Scientist: A methionine on a helix, surrounded by mostly nonpolar side chains, marks this site on a fungal fructose-1,6-bisphosphatase.

The target sequence is MRIPKKRAIYSVNEGNSHYWEDSTKEYFNSLKHPQDDGKPYSARYIGSMVADAYRTLLYGGIFAYPADKKSPKGKLRILYECAPMAMVFENAGGQAVNSKMQRMLEVVPESIHDRSGIYLGSHDEVEKVKLFHK

Our first baseline is this minibinder: RRRLTPEEQYERAKRAIREGNPRLRSLAARGGYGPEKYLRNVDRLAKTPEERASIIATLMNAYALAQ

This is the structural model for those sequences.
């Protein structure tokens, strides 16, 4: 299965946006308020990580559950959620990175319960995330 | 047919990941990380066969959804 290289669909719990760092807020703002002749991304959010990630895998786009001020390490667990999905997306030609823009599959957990922020999606959509989070 | 123990489930899943999917092996080659490093982290950090089996089941489920 191959994910599209890009797609203007984003998936994130906007209810957490108050707690995002400024670079994360700027990234999502750029999707909603593009410059020039760009069009805003479509928002899709079910609220089940499996469902939102699977839709993102099928149609392309970006799914995010970033670390934030309320959950500084992130909410999803590295070994239970992040790494399995990262392997699926990379196998499909997509990417997966944490909130520090490290490749998710290069993050080394210290316990089975360690958590992480994550961005999952089409190759080009994750590249855009990286541009905002230097 | 008899149910596998958690240890048997884990070892079977490990073998399938290492041997059965060329794309997973290719991912490991591209970054030095992938199924092998994931499995080493699970082996290093999970303390019981039940923990290892539950963790690896999430990978097998994610892979089934991706087909």
């Amino acid at each position: 299965m191959r994910i599209p290289k890009k797609r203007a669909i984003y998936s994130v719990n906007e209810g957490n946006s108050h707690y995002w760092e400024d670079s994360t807020k700027e990234y999502f703002n750029s999707l909603k308020h593009p410059q020039d002749d760009g069009k805003p991304y479509s928002a899709r959010y079910i609220g089940s990580m499996v469902a939102d990630a699977y839709r993102t895998l099928l149609y392309g786009g970006i799914f995010a559950y970033p670390a934030d001020k309320k959950s500084p390490k992130g909410k999803l667990r590295i070994l239970y959620e992040c790494a399995p999905m990262a392997m699926v997306f990379e196998n499909a030609g997509g990417q997966a990175v944490n909130s520090k823009m490290q490749r998710m599959l290069e993050v080394v957990p210290e316990s089975i319960h360690d958590r992480s922020g994550i961005y999952l999606g089409s190759h080009d959509e994750v590249e855009k995330v990286k541009l905002f989070h230097k | 047919r008899r149910r596998l123990t958690p240890e048997e489930q884990y070892e079977r899943a490990k073998r399938a990941i290492r041997e059965g999917n060329p794309r997973l092996r290719s991912l490991a080659a591209r970054g030095g990380y992938g199924p092998e490093k994931y499995l080493r982290n699970v082996d290093r950090l999970a303390k019981t066969p039940e923990e290892r089996a539950s963790i690896i089941a999430t990978l097998m489920n994610a892979y089934a959804l991706a087909q």

What kind of evidence do we have?

Colleague: Every structure and every change in binding is computed, not measured.

Scientist: Can you tell me whether p.Thr58Trp/p.Ala66Phe improves or worsens binding?

Colleague: Neither; the prediction looks neutral, so the baseline stays. In the binder's fourth helix, Trp58 still touches the target's Tyr80 but loses threonine's hydrogen bond to its backbone. Phe66 meets the target's Val88, as alanine does. The extra bulk finds no new partners.

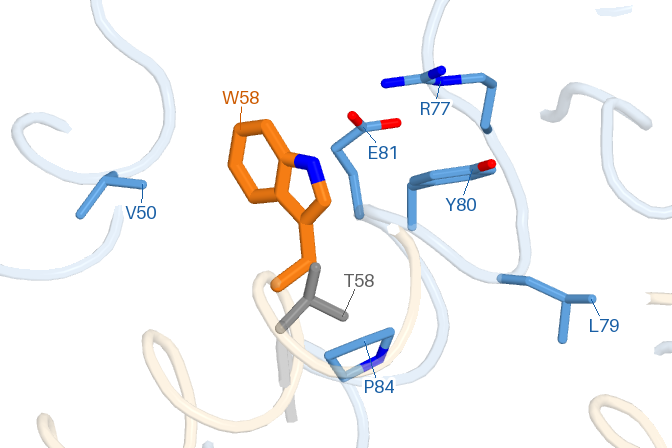
The p.Thr58Trp edit near the target's Tyr80 and Pro84, with the old side chain gray, the new one orange and target residues blue. Only one of the repeated predictions is pictured each time, with dashes for its possible hydrogen bonds; the text counts only contacts that most of the models share.

Scientist: True or false: p.Ile55Leu/p.Leu59Lys would cost the binder some binding.

Colleague: True, predicted binding falls, and we drop the mutant. It has no dependable docked position. In the baseline's fourth helix, Ile55 rests against the target's Leu79, Tyr80 and Ile112, and Leu59 against Pro84 and Met87. Burying lysine's charge there is probably costly, though the edits aren't separated.

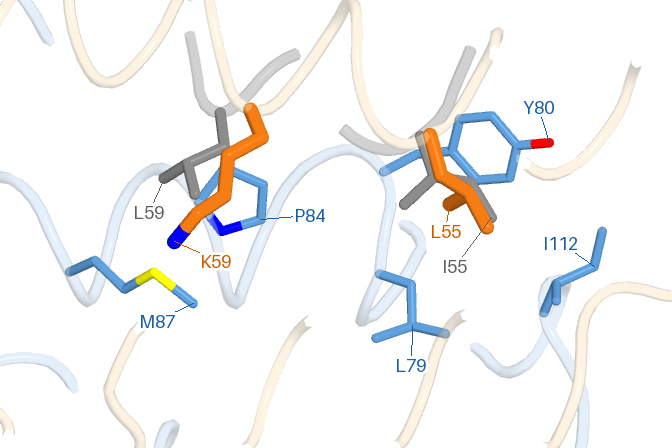
The p.Ile55Leu/p.Leu59Lys edits beside the target's Leu79, Tyr80, Pro84, Met87 and Ile112.

Scientist: True or false: p.Asn41Phe/p.Leu65Met binds less tightly than the baseline.

Colleague: False; it is predicted to bind more tightly and becomes the baseline. In the third helix, Asn41 touches only the target's Pro109, while Phe41 also reaches Leu79 and Val108, a greasy patch that plausibly suits the ring. Met65 keeps leucine's contact with the target's Tyr54. Elsewhere, the binder's Arg30 gains backbone hydrogen bonds at the target's Glu90 and Arg103, while its Arg44 loses one to Pro109.

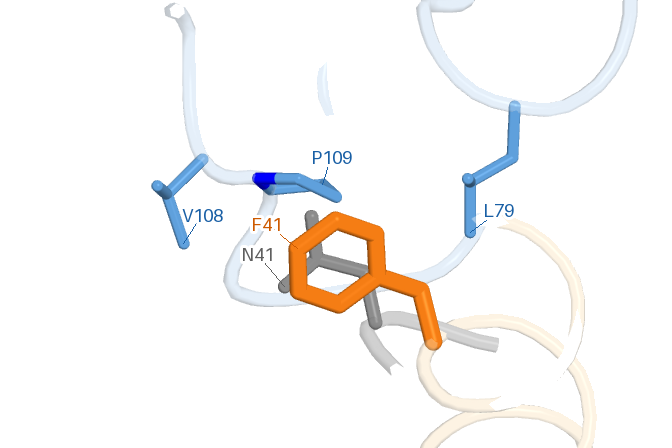
The p.Asn41Phe edit beside the target's Leu79, Val108 and Pro109.

Scientist: Does p.Arg30Ser/p.Tyr38Leu improve or worsen binding?

Colleague: It worsens predicted binding and is discarded. Tyr38, in the third helix, hydrogen-bonds to the target's Leu79 backbone and lies against Leu79, Ala83, Pro84 and Met87. Leucine loses that bond, along with Ala83 and Pro84. In the binder's loop, Ser30 keeps the backbone bond to the target's Arg103 but drops the one to Glu90. I suspect the lost tyrosine matters more.

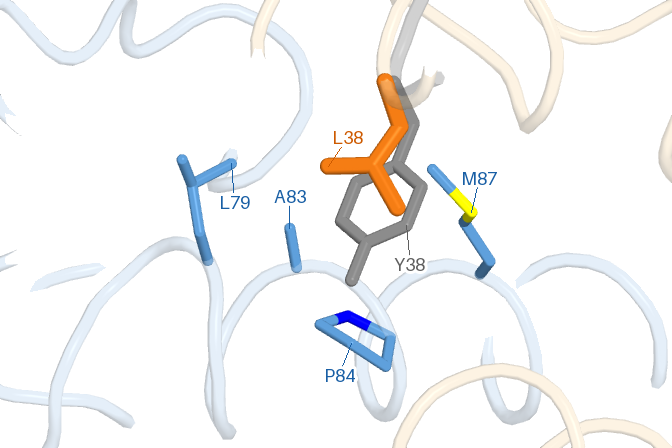
The p.Tyr38Leu edit beside the target's Leu79, Ala83, Pro84 and Met87.

Scientist: Would p.Arg30Glu/p.Ser54Asp cost us binding?

Colleague: No, it gains predicted binding, and both edits enter the baseline. Glu30 also gives up the bond to the target's Glu90 and keeps the backbone bond to Arg103. A negative charge may suit that positive neighbor, although no salt bridge appears. The binder's Asp54, like serine, only grazes the target's Tyr80.

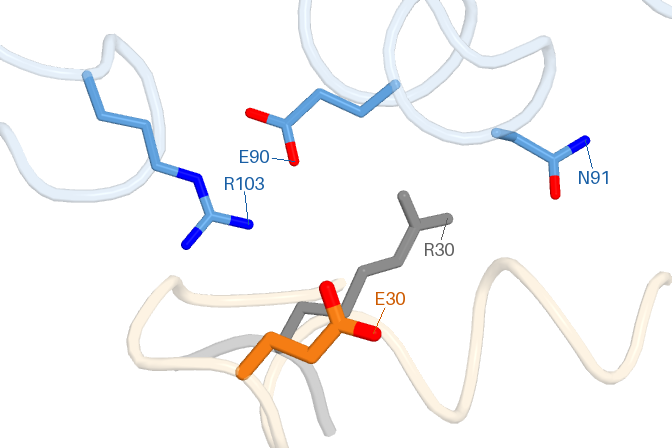
The p.Arg30Glu edit near the target's Glu90, Asn91 and Arg103.

Scientist: Is p.Tyr33Phe/p.Leu59Phe/p.Met65Leu a weaker binder than the baseline?

Colleague: Yes, it is predicted to be weaker, so we leave it. The binder's loop residue Tyr33 touches the target's Ala83 and Leu105, pairs backbones with Leu105 and hydrogen-bonds to the Val107 backbone. Phenylalanine adds Met87 but, lacking the hydroxyl, loses the Val107 bond. Phe59 keeps leucine's partners, while Leu65 loses the target's Val50 and a backbone bond to Tyr54. The binder's Thr58 loses its bond too, so several losses may contribute.

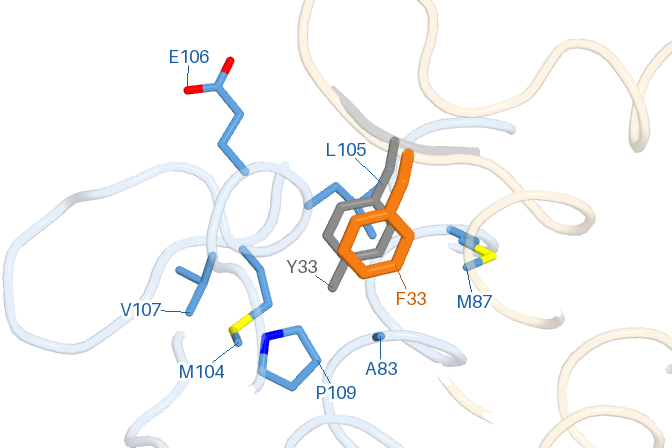
The p.Tyr33Phe edit near the target's Ala83, Met87, Leu105 and Val107.

Scientist: Which way does p.Leu27His/p.Tyr33Gln/p.Ala46Val move binding?

Colleague: Sharply down in the prediction, and it is rejected. All are loop edits, and the modelled placement becomes unreliable. In the baseline, Leu27 covers the target's Met87, Tyr33 lies against Ala83 and Leu105, and Ala46 just brushes Ile112. More polar side chains at 27 and 33 probably suit that nonpolar surface poorly.

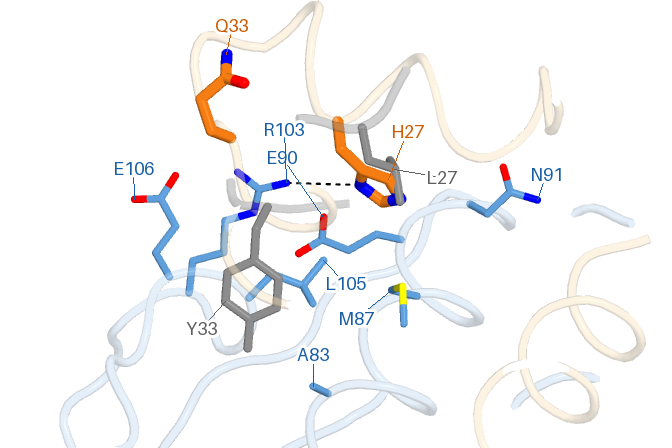
The p.Leu27His/p.Tyr33Gln edits near the target's Ala83, Met87 and Leu105.

Scientist: True or false: p.Phe41Leu/p.Thr58Met would lose some binding.

Colleague: False; predicted binding is retained, with no gain to change the baseline. Leu41 holds the target's Val108 but lets go of Pro109. Met58 stays against the target's Tyr80 without threonine's hydrogen bond. Both positions seem fairly forgiving, unless the edits offset each other.

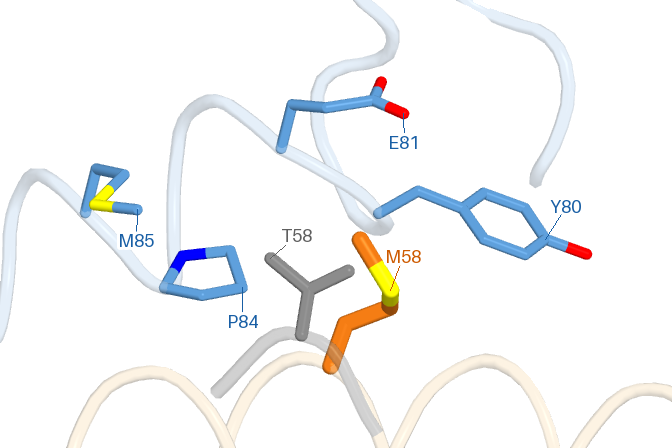
The p.Thr58Met edit near the target's Tyr80, Pro84 and Met85.

Scientist: Does p.Ser26Glu/p.Arg40Glu/p.Phe41Tyr bind less tightly than the baseline?

Colleague: It does in the prediction, so it goes no further. Binder positions 26 and 40, in the second and third helices, make no lasting target contact before or after. Tyr41 touches the target's Val108 and Pro109, like phenylalanine, plus Leu79, while the binder's Leu59 loses Met87. The added negative charge or an unpaired hydroxyl could be responsible; the contacts don't settle it.

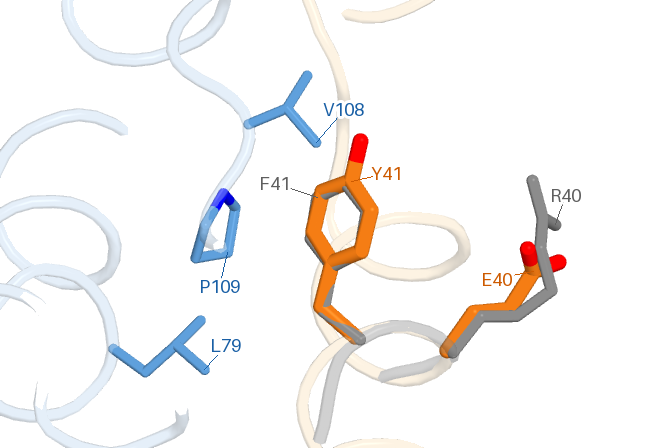
The p.Arg40Glu/p.Phe41Tyr edits, shown with the target's Leu79, Val108 and Pro109.

Scientist: Is p.Glu51Thr/p.Ala62Met better or worse for binding?

Colleague: Far worse, as predicted, and we keep the baseline. The mutant cannot be placed with confidence. In the baseline's fourth helix, Glu51 leans on the target's Ile112 and Ala62 sits against Met85. Methionine may be too large where alanine fits so closely, though shortening residue 51 could also hurt.

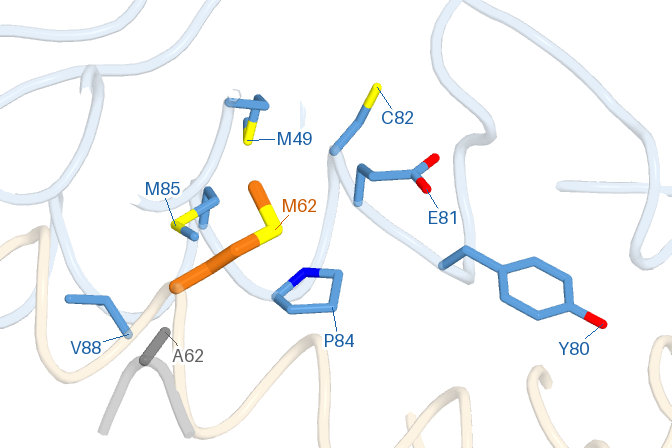
The p.Ala62Met edit, laid onto the earlier design's pose, near the target's Pro84, Met85 and Val88.

Scientist: Would p.Gly32Leu/p.Tyr38Phe give up any binding?

Colleague: Yes, the predicted loss is large, so it is set aside. Its docking is uncertain too. Phenylalanine cannot make Tyr38's hydrogen bond to the target's Leu79 backbone. The binder's Gly32 skims the target's Arg103, Leu105 and Glu106, and leucine might crowd them or strain the binder's loop. Either edit could explain it.

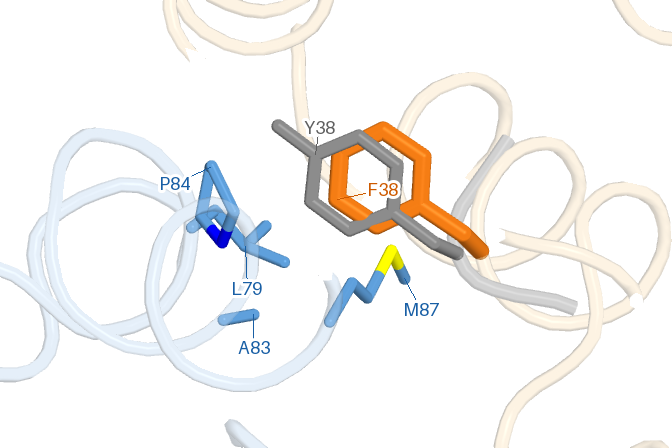
The p.Tyr38Phe edit beside the target's Leu79, Ala83, Pro84 and Met87.

Scientist: True or false: p.Glu30Arg/p.Tyr33Leu binds less tightly than the baseline.

Colleague: True, much less tightly by prediction, and neither edit is kept. Arg30 puts a positive charge near the target's Arg103, and glutamate's backbone bond there is gone. Leu33 preserves the contact and backbone pairing with the target's Leu105 but loses Ala83 and the Val107 bond. Repulsion and poorer loop anchoring may add up.

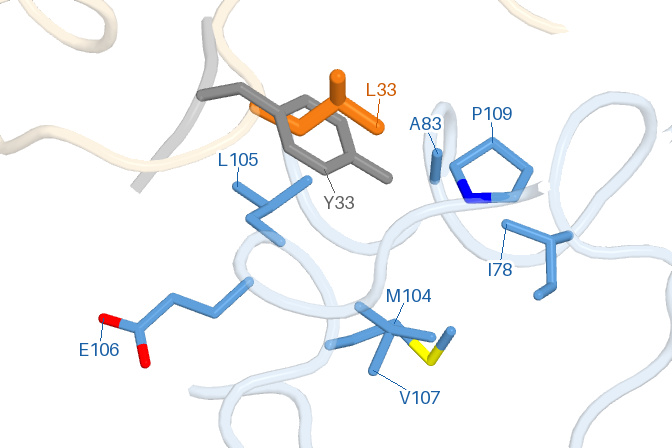
The p.Tyr33Leu edit near the target's Ala83, Leu105 and Val107.

Scientist: Can you tell me whether p.Leu24Met/p.Leu45Ile helps or hurts?

Colleague: It hurts predicted binding badly, so the baseline stands. In the second helix, Met24 keeps the target's Asn91 but loses leucine's contact with Met87. In the third, Ile45 keeps the target's Pro109, Glu110 and Ser111 and adds Leu79 and Ile112. Uncovering Met87 or branching next to the helix backbone might matter, but the contacts hardly explain so large a drop.

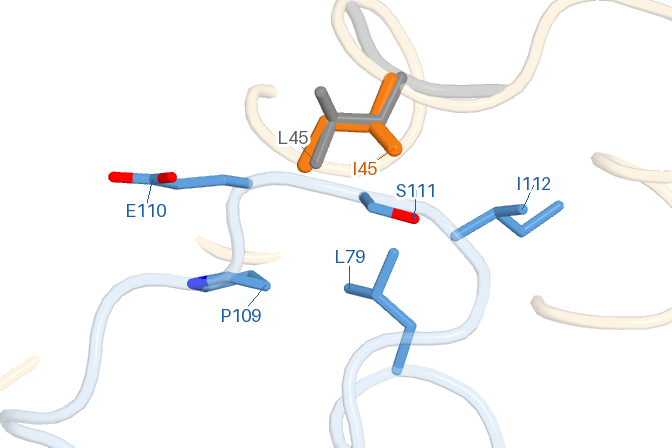
The p.Leu45Ile edit beside the target's Leu79 and Pro109 through Ile112.

Scientist: True or false: p.Leu39Ile/p.Val42Ile/p.Ile55Leu would cost some binding.

Colleague: False; the predicted gain is large, and this becomes the baseline. The contacts don't show why. In the third helix, position 39 stays off the target, and Ile42 loses valine's faint touch on the target's Leu79. Leu55 meets the same Leu79, Tyr80 and Ile112 as isoleucine, and the binder's Thr58 loses its hydrogen bond. Better packing within the binder is one possibility. The result also makes Lys59 the likelier culprit in the earlier Leu55 mutant.

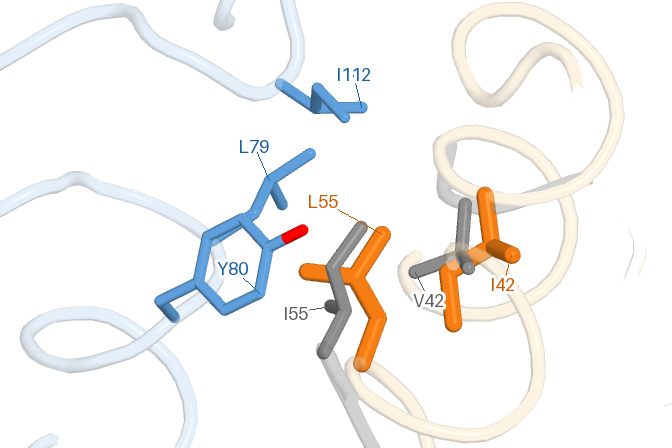
The p.Val42Ile/p.Ile55Leu edits near the target's Leu79, Tyr80 and Ile112.

Scientist: Is p.Tyr33Met/p.Glu51Tyr weaker than that baseline?

Colleague: Yes, it is predicted to be far weaker, and we discard it. No trustworthy arrangement emerges. Methionine has neither Tyr33's ring to lay against the target's Ala83 and Leu105 nor its hydroxyl for Val107. Tyr51 also puts a bulky ring where glutamate meets the target's Ile112, so the blame may be shared.

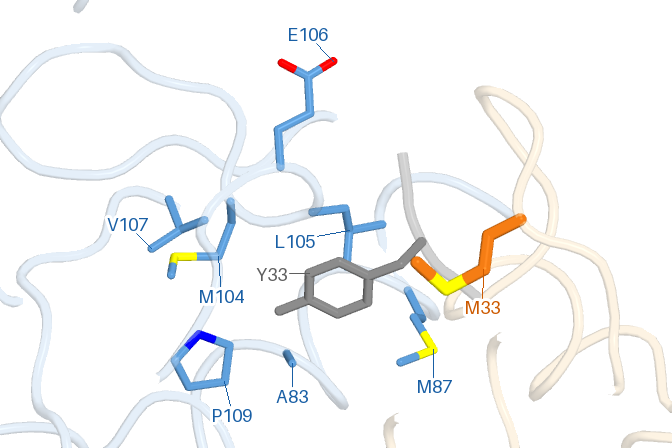
The p.Tyr33Met edit, laid onto the earlier design's pose, near the target's Ala83, Leu105 and Val107.

Scientist: Does p.Tyr33Leu/p.Arg44Ile/p.Leu45Trp improve or worsen binding?

Colleague: It greatly worsens predicted binding and isn't carried forward. Leu33 again loses the target's Ala83 and the Val107 bond. Ile44 gives up arginine's light touch on the target's Val108 and Pro109. Trp45 adds Leu79 and Ile112 to leucine's partners, but its bulk may shift the interface: the binder's Phe41 loses Val108, its Leu59 loses Pro84, and its Glu30 approaches the target's like-charged Glu90.

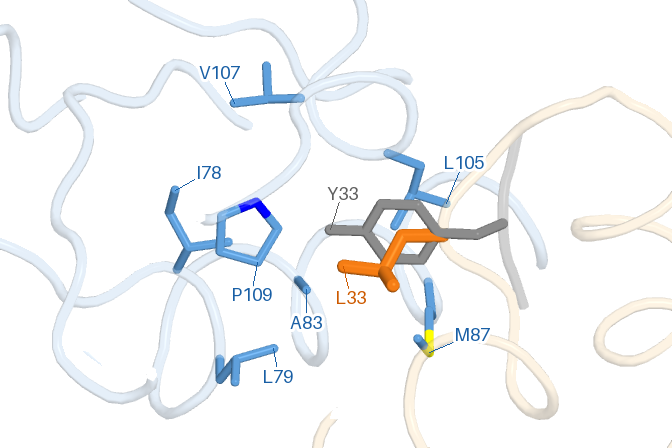
The p.Tyr33Leu edit, shown with the target's Ala83, Met87, Leu105 and Val107.

Scientist: Would p.Asp54Val/p.Met65Tyr cost any binding?

Colleague: Yes, predicted binding falls, so the baseline holds. The binder's Val54 makes fuller contact with the target's Tyr80 than aspartate does. Tyr65 still touches the target's Val50 and Tyr54 but loses the backbone bond to Tyr54. Between them, the binder's Thr58 loses Tyr80 and its Ala62 loses Met85, suggesting that the fourth helix sits less snugly.

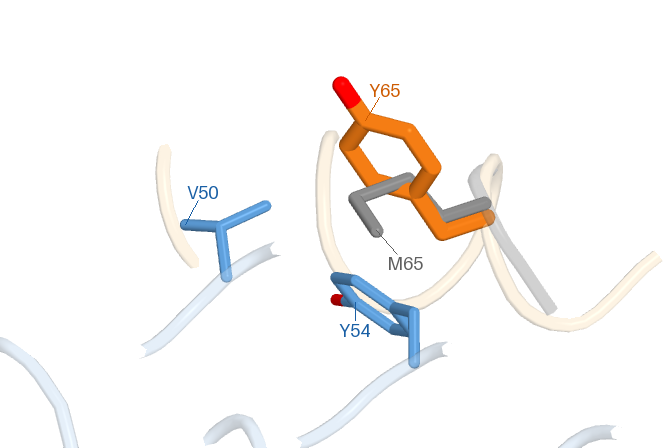
The p.Met65Tyr edit beside the target's Val50 and Tyr54.

Scientist: Which design comes out best overall?

Colleague: The one carrying p.Arg30Glu/p.Leu39Ile/p.Asn41Phe/p.Val42Ile/p.Ser54Asp/p.Ile55Leu/p.Leu65Met. It is predicted to bind far better than the starting design, with a confidently modelled interface.

Its sequence is RRRLTPEEQYERAKRAIREGNPRLRSLAAEGGYGPEKYIRFIDRLAKTPEERADLIATLMNAYAMAQ

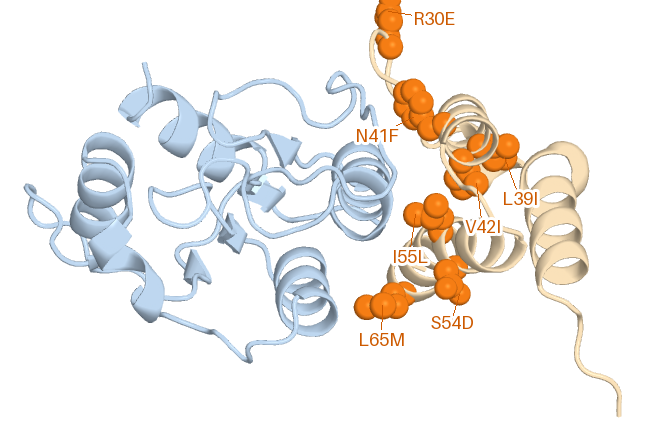
The whole final complex, with the target pale blue, the binder pale orange and side chains that differ from the start as orange spheres.

Scientist: So what does this target want from a binder?

Colleague: The predictions favor nonpolar cover, anchored by hydrogen bonds to the target's backbone. The binder's Tyr33 and Tyr38 supply both, bonding to Val107 and Leu79, and every mutant replacing either fares worse, though always alongside other edits.

Around them, the predictions favor the binder's Leu27, Pro35 and Leu59 over the target's Met87, Phe41 or perhaps leucine by Val108, Leu45 along Pro109 to Ser111, Glu51 and Leu55 against Ile112, and Met65 at Val50 and Tyr54. They prefer a small residue at binder position 62 and glutamate at 30, near the target's Arg103, while 58 tolerates larger side chains.

They argue against charge at binder position 59, bulk at 32 or 62, and replacing Leu45 merely to touch more of the target. Packing inside the binder deserves attention too, since a large predicted gain comes without any new target contact.